Ranking minibinder variants against an AsnC family protein

This site on an AsnC family protein from Actinomycetes poses a problem of mixed chemistry: its helices present aromatic and aliphatic side chains among charged ones, and a binder must accommodate both. The binder here has 67 residues and meets the target with two helices. All structures and binding effects below are computed, not measured.

Target sequence: MGSRSRWQDGRRAWQRLNGWHQRDPAASPGHPDTGEAALRALEDIHFVRALLDTAELNAVATARRENRSWAEIATALHLSKQAAWEKWHDLGADQAEPMTTLGEHTTR

Starting binder: SEEEEDEGDPSDAGLEIRMLRIVERLLRALDRFIARPSRAITNRDTSLLDRLEATLRAIRRKIAASQ

Computed backbone of the complex, before any changes:
């Protein structure tokens, strides 16, 4: 069903970004396709951010299920308690999802 | 680096909080890459991604064992 795991897509995107300047031939200065290389990097950044956002949601949801306070969560995220509450309260963060089914229509 | 103690094997209480810290560090690494692509992502940052995967796997096992 389904698409590939967002985790696998993000992990591959992270690996492509590792050393991007040196590994993508078009990322070299003066290459005629430098703009295309930049677009590929932007797409990979998007996949990595989506992976990290989903992992964060799962961790917050699991922490809430284990009765961790919003203060503890906020400290770990370097946010104020209010900011952490506002970011995650409305999203039903008391659900934990396995890594294999990261939400696909997760906004943010 | 890998020399410091990531004595982060707290009892059970630390897995979720540890995962949040790893995610935040990776988000910062990504932001640095966006600002300066040439050297923002390193092998150390990639090791953090591997650690995130291991931590998620540990949380999955914890949830399954509580069934």
């Amino acid at each position: 069903m389904g698409s590939r795991s967002r985790w696998q897509d993000g992990r591959r995107a992270w690996q492509r970004l590792n050393g991007w300047h040196q590994r993508d031939p078009a990322a070299s200065p003066g290459h005629p396709d430098t703009g295309e290389a930049a677009l590929r990097a932007l797409e990979d950044i998007h996949f990595v951010r989506a992976l990290l956002d989903t992992a964060e949601l799962n961790a917050v949801a699991t922490a809430r299920r284990e009765n961790r306070s919003w203060a503890e969560i906020a400290t770990a995220l370097h946010l104020s308690k209010q900011a952490a509450w506002e970011k995650w309260h409305d999203l039903g963060a008391d659900q934990a999802e396995p890594m294999t089914t990261l939400g696909e229509h997760t906004t943010r | 680096s890998e020399e410091e103690e990531d004595e982060g094997d707290p009892s059970d209480a630390g897995l979720e909080i540890r995962m949040l810290r790893i995610v935040e560090r990776l988000l910062r690494a990504l932001d640095r890459f966006i600002a300066r692509p040439s050297r923002a992502i390193t092998n150390r940052d990639t090791s953090l991604l591997d650690r995130l995967e291991a931590t998620l796997r540990a949380i999955r096992r914890k949830i399954a064992a509580s069934q």

Each design is compared with the parent sequence, the best one so far. Residues belong to the binder unless assigned to the target.

1. How does predicted affinity change with Met19Trp + Ser38Asn? Result: It falls. Met19 lies against target Ala55 and Ala59, while loop residue Ser38 grazes target His21. An indole may be too bulky at 19, but the variant has no reliable pose to show this.

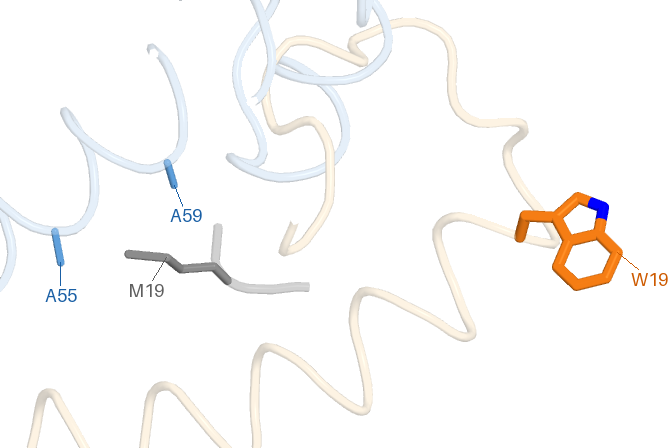
Met19Trp laid onto the parent's pose by target Ala55 and Ala59, with the old side chain gray, the new orange and target residues blue. The close-ups each come from a single predicted structure, whose polar contacts are dashed; the text follows the consensus of the predictions, so the two can differ.

2. Does Glu16His + Leu52Ile undermine the parent's predicted binding? Result: Yes, it does. Glu16 touches target Thr62 and Ala63 near the like-charged Glu66, and Leu52 meets target Trp7 and Ala55. The variant cannot be placed confidently, leaving the cause open.

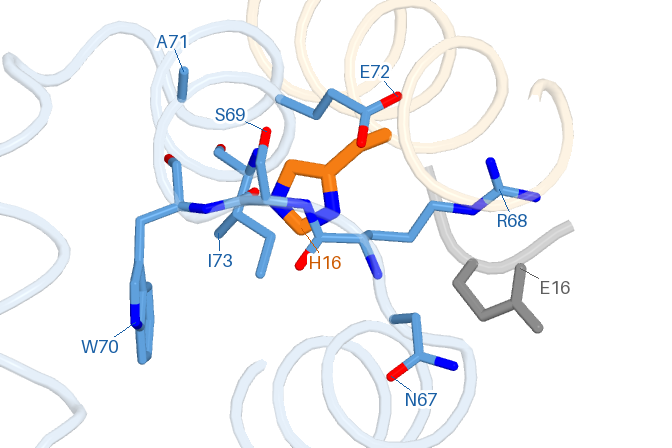
Glu16His overlaid on the parent's pose, with target Asn67 through Ile73.

3. Would one anticipate weaker binding from Val23Tyr + Arg28Asn? Result: Yes, weaker binding is predicted. Val23 nestles against target Leu52, Ala55 and Glu56, whereas Arg28 only brushes target His78. Tyrosine may crowd the first spot, though its placement is uncertain.

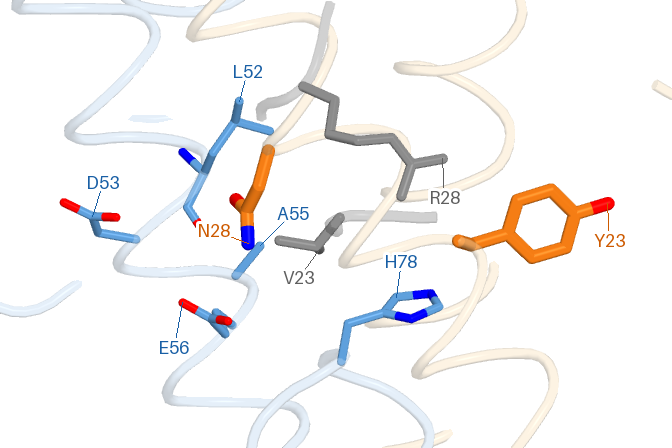
Val23Tyr + Arg28Asn overlaid on the parent's pose, with target Leu52, Ala55, Glu56 and His78.

4. What happens to predicted affinity with Leu20Phe + Glu53Leu? Result: It drops. Leu20 occupies a largely nonpolar patch including target Ala59, Ile73 and Leu77. Glu53 hydrogen-bonds to target Trp7 and pairs with target Arg11. Leucine can do neither, a possible cost, although no dependable pose emerges.

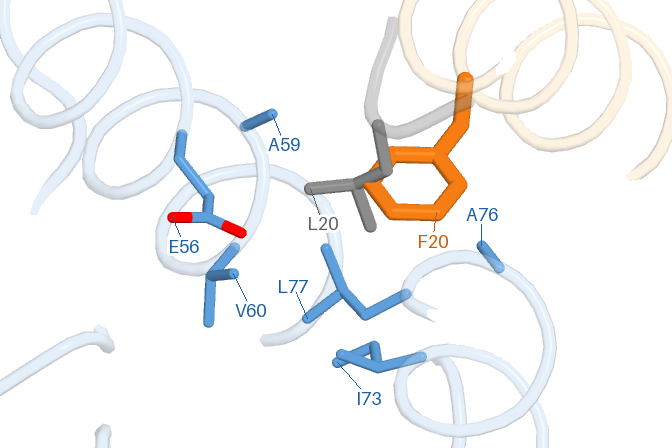
Leu20Phe overlaid on the parent's pose, with target Ala59, Ile73 and Leu77.

5. Does Arg21Ile + Thr46Trp undercut the parent's modelled binding? Result: Yes, it undercuts it. Arg21 rests on target Ala76, and Thr46 hydrogen-bonds to target Trp14. Losing that small hydroxyl side chain may matter, but the new arrangement is unresolved.

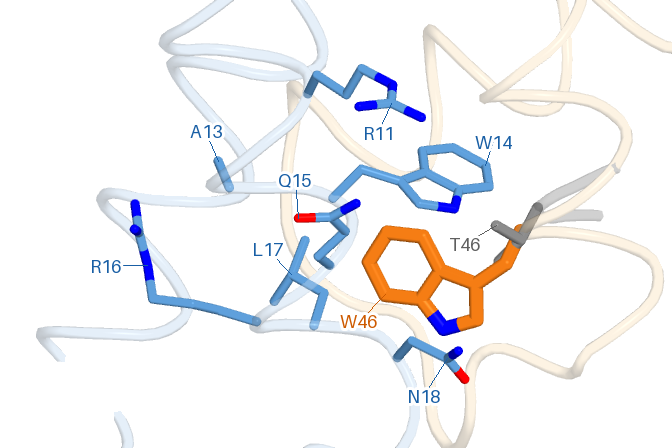
Thr46Trp overlaid on the parent's pose, with target Arg11, Trp14 and Asn18.

6. Should Glu16Ala + Glu24Arg be expected to bind less well? Result: No, far better binding is expected, and both mutations are carried forward. Ala16 keeps target Thr62 and Ala63, adds target Ala59 and removes a negative charge near target Glu66. Arg24, like the glutamate, touches target Leu77 and His78. A small, neutral residue at 16 plausibly eases repulsion, though neither mutation is tested alone.

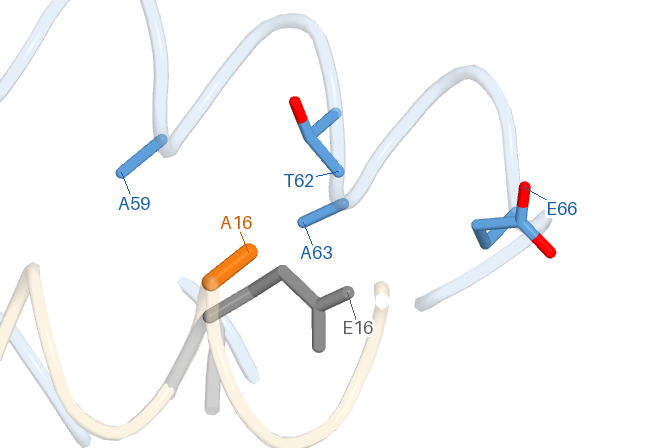
Glu16Ala with target Ala59, Thr62, Ala63 and Glu66.

7. How does predicted affinity respond to Leu20Val + Leu49Ala? Result: It falls sharply. Leu20 reaches across target Val60, Ile73 and Leu77, and Leu49 covers target Arg11 and Trp14. Shortening both probably sacrifices hydrophobic packing, but no trustworthy pose confirms it.

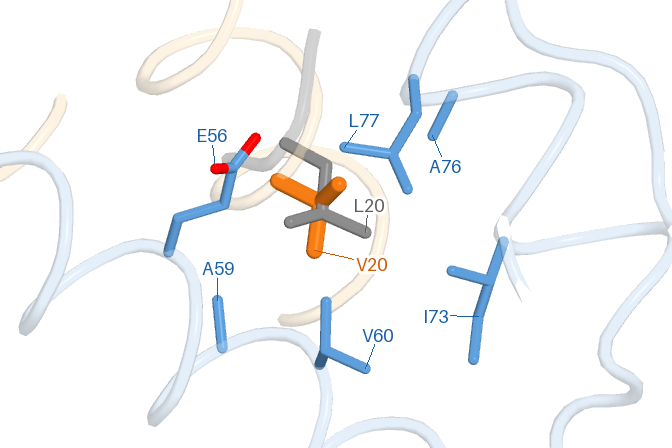
Leu20Val with target Val60, Ile73 and Leu77.

8. Does Asp45Ile + Leu56Asn undermine the parent's predicted binding? Result: No, it builds on it and becomes the parent sequence. In the second helix, position 45 stays on target Trp14, while Asn56 keeps target Trp7 but loses Asn58. Phe33 trades target Trp20 and Ile45 for Trp14 and His21. Isoleucine may suit the indole better than a carboxylate does, though the credit belongs to the pair.

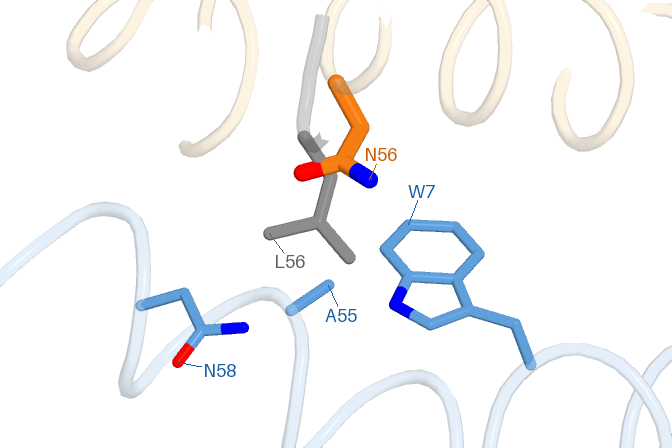
Leu56Asn with target Trp7, Ala55 and Asn58.

9. Would one anticipate poorer binding from Met19Ile + Phe33Leu? Result: Yes, poorer binding is predicted. Position 19 keeps target Ala59 but loses Trp7 and Ala55; position 33 keeps target Trp14 but loses Leu17 and His21. Both replacements seem to lack the originals' reach.

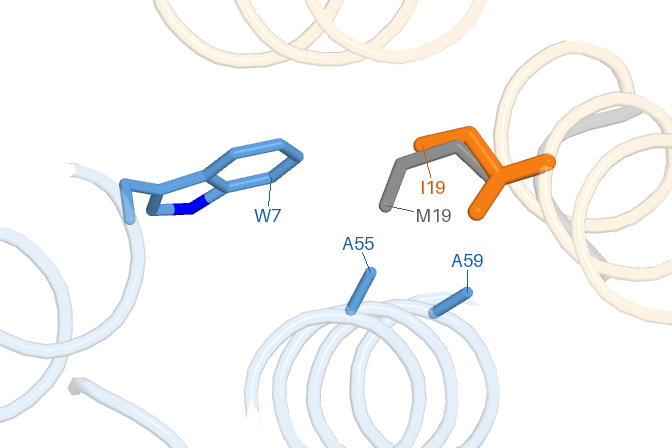
Met19Ile with target Trp7, Ala55 and Ala59.

10. What does Val23Lys + Leu52Thr do to predicted affinity? Result: It lowers it greatly. Both original side chains press against target Ala55. Burying a charge and a hydroxyl there is probably costly, although the variant's pose is uncertain.

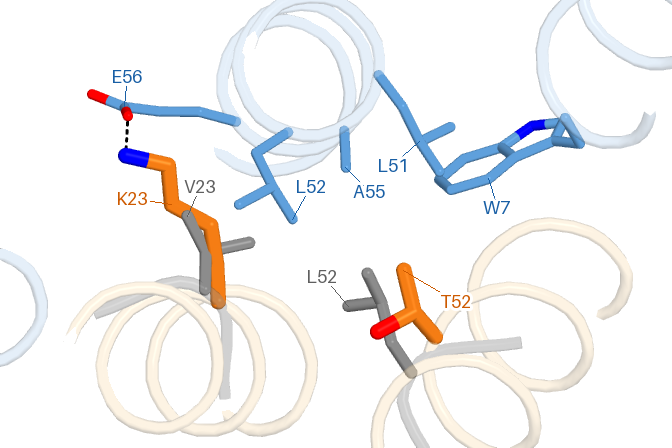
Val23Lys + Leu52Thr with target Trp7, Ala55 and Glu56.

11. Does Arg21Val + Pro37Asn erode the parent's computed binding? Result: Yes, severely. Val21 scarcely reaches target Ala76, where arginine rests. In the loop, Asn37 stays against target His21 and adds a hydrogen bond to its backbone, yet the binder shifts. Proline's rigidity may help hold the parent in position.

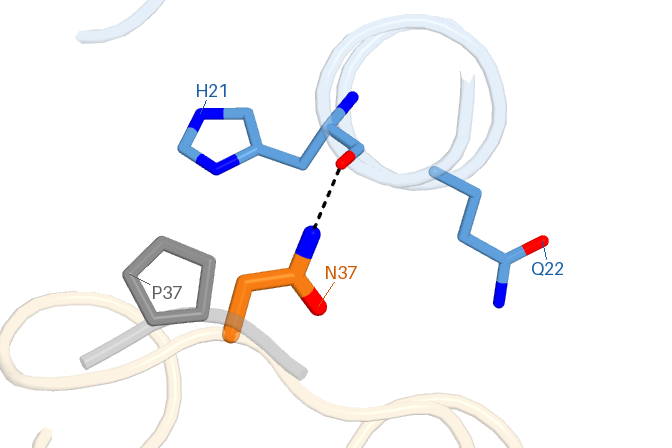
Pro37Asn with target His21 and Gln22.

12. Should Leu20Phe + Leu27Met be expected to bind less well? Result: Yes, much weaker binding is expected. Phe20 retains most of leucine's neighbours but loses target Glu56, and Met27 remains on target Leu52. The ring may fit awkwardly, but these contacts hardly explain so large a decline.

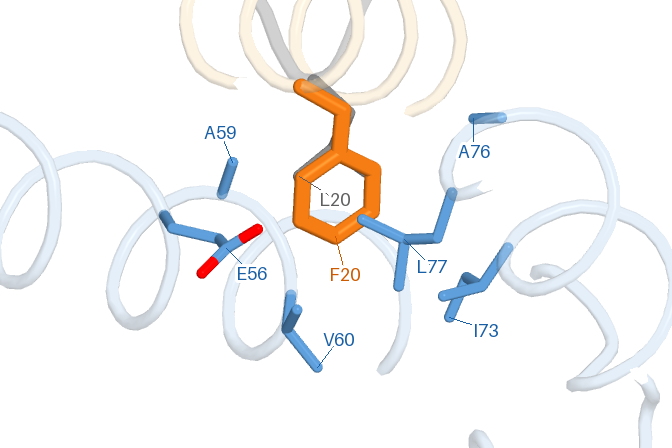
Leu20Phe with target Glu56, Val60 and Ile73.

13. How does predicted affinity change with Asp12Leu + Leu27Arg? Result: It rises, and both mutations join the parent sequence. Leu12 removes a negative charge beside target Glu66 and gains target Thr62. Arg27 still lies along target Leu52 and forms salt bridges with target Asp53 and Glu56, despite target Lys87 nearby. Better charge matching at either position could be responsible.

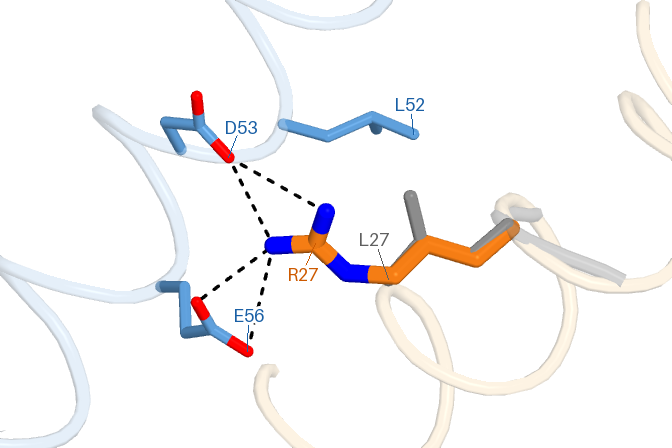
Leu27Arg with target Leu52, Asp53 and Glu56.

14. Does Phe33Ile + Leu52Arg undermine the parent's modelled binding? Result: Yes, badly. Ile33 keeps target Leu17 and His21 but loses Trp14. Arg52 gives up target Trp7 and Ala55 without finding a stable partner, and Asp31 loses its salt bridge to target Arg49. Thinner packing on the tryptophans probably contributes.

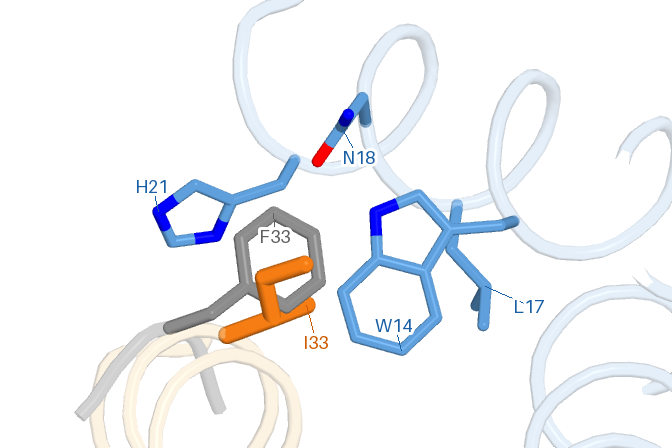
Phe33Ile with target Trp14, Leu17 and His21.

15. Would one anticipate weaker binding from Leu20Phe + Arg27Asp? Result: Yes, far weaker binding is predicted. Asp27 pairs with target Arg49 but forfeits target Leu52, Asp53 and Glu56, while Phe20 loses target Ile73. The new salt bridge apparently cannot compensate.

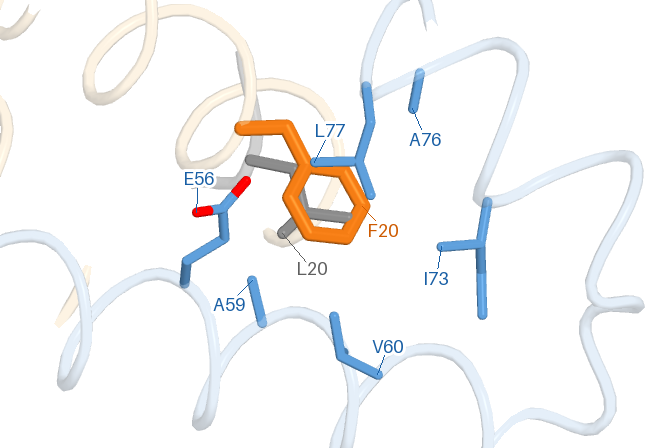
Leu20Phe with target Glu56, Ile73 and Ala76.

16. What happens to predicted affinity with Ile17Val + Leu20Phe? Result: It declines. Position 17 only skims the target either way. Phe20 again loses target Ile73, while Arg21 and Arg24 lose their interactions with target Ala76, suggesting that the ring disturbs nearby packing.

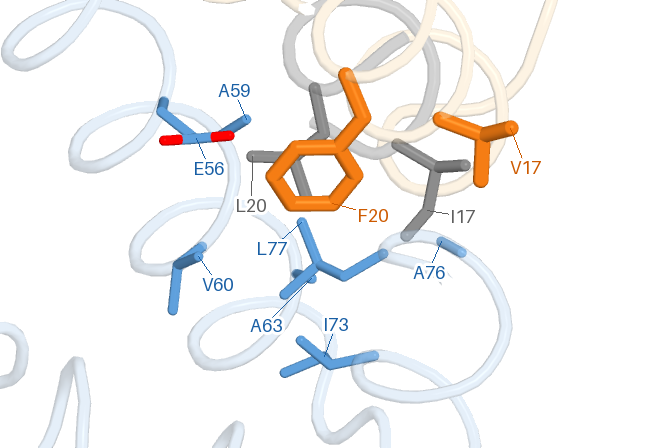
Ile17Val + Leu20Phe with target Ala63, Ile73 and Ala76.

17. Does Ala16Leu + Leu49Arg undercut the parent's predicted binding? Result: Yes, by a wide margin. Leu16 keeps alanine's partners, but Leu12 loses target Thr62 and Leu20 loses target Ile73. Arg49 stays on target Trp14 while bringing positive charge near target Arg11. Crowding, repulsion or both may be at work.

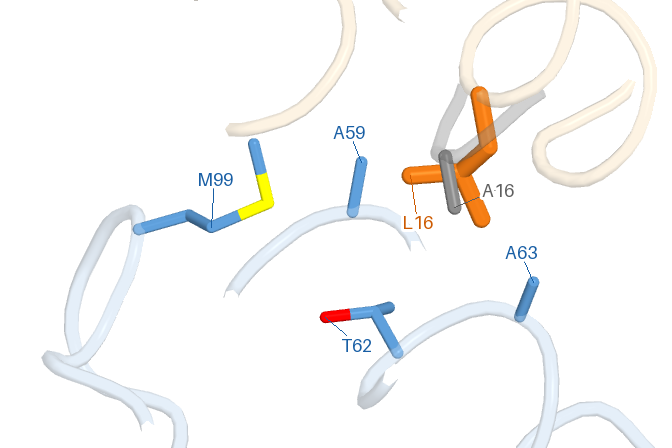
Ala16Leu with target Ala59, Thr62 and Ala63.

Design 13 is the best overall, carrying Asp12Leu + Glu16Ala + Glu24Arg + Leu27Arg + Asp45Ile + Leu56Asn. Its interface is modelled confidently, and its predicted binding is far better than the starting binder's.

Final binder: SEEEEDEGDPSLAGLAIRMLRIVRRLRRALDRFIARPSRAITNRITSLLDRLEATNRAIRRKIAASQ

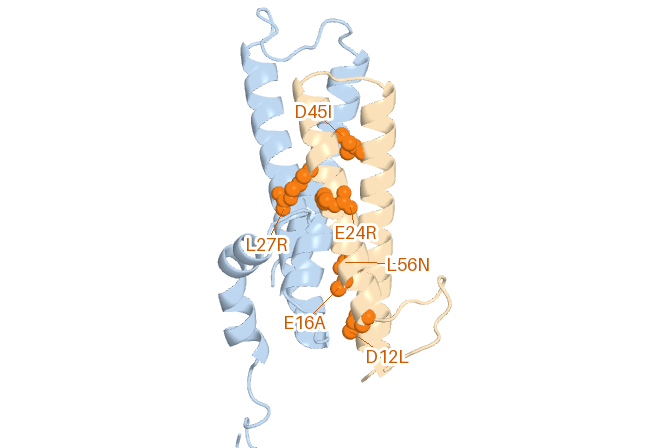
The final complex, with the target pale blue, the binder pale orange and side chains that differ from the start as orange spheres.

On the first helix, the predictions favor uncharged Leu12 and small Ala16 near target Glu66, nonpolar Met19 and Val23 over target Ala55, and Leu20 against target Ile73 and Leu77. Further along, they favor Arg24 by target Ala76, positive Arg27 beside target Asp53 and Glu56, and aromatic Phe33 on target Trp14. On the second helix, the preferred design covers target Trp14 and Trp7 with aliphatic Ile45, Leu49 and Leu52, supported by a hydrogen bond from Thr46 and by acidic Asp50 and Glu53 facing target Arg11.

Because the mutations come in pairs, each preference is an inference. With that caution, the predictions disfavor phenylalanine or valine at 20, bulky rings at 19, 23 or 46, aliphatic replacements at 33, loss of Pro37, an acid at 27, and positive charge at 23, 49 or 52.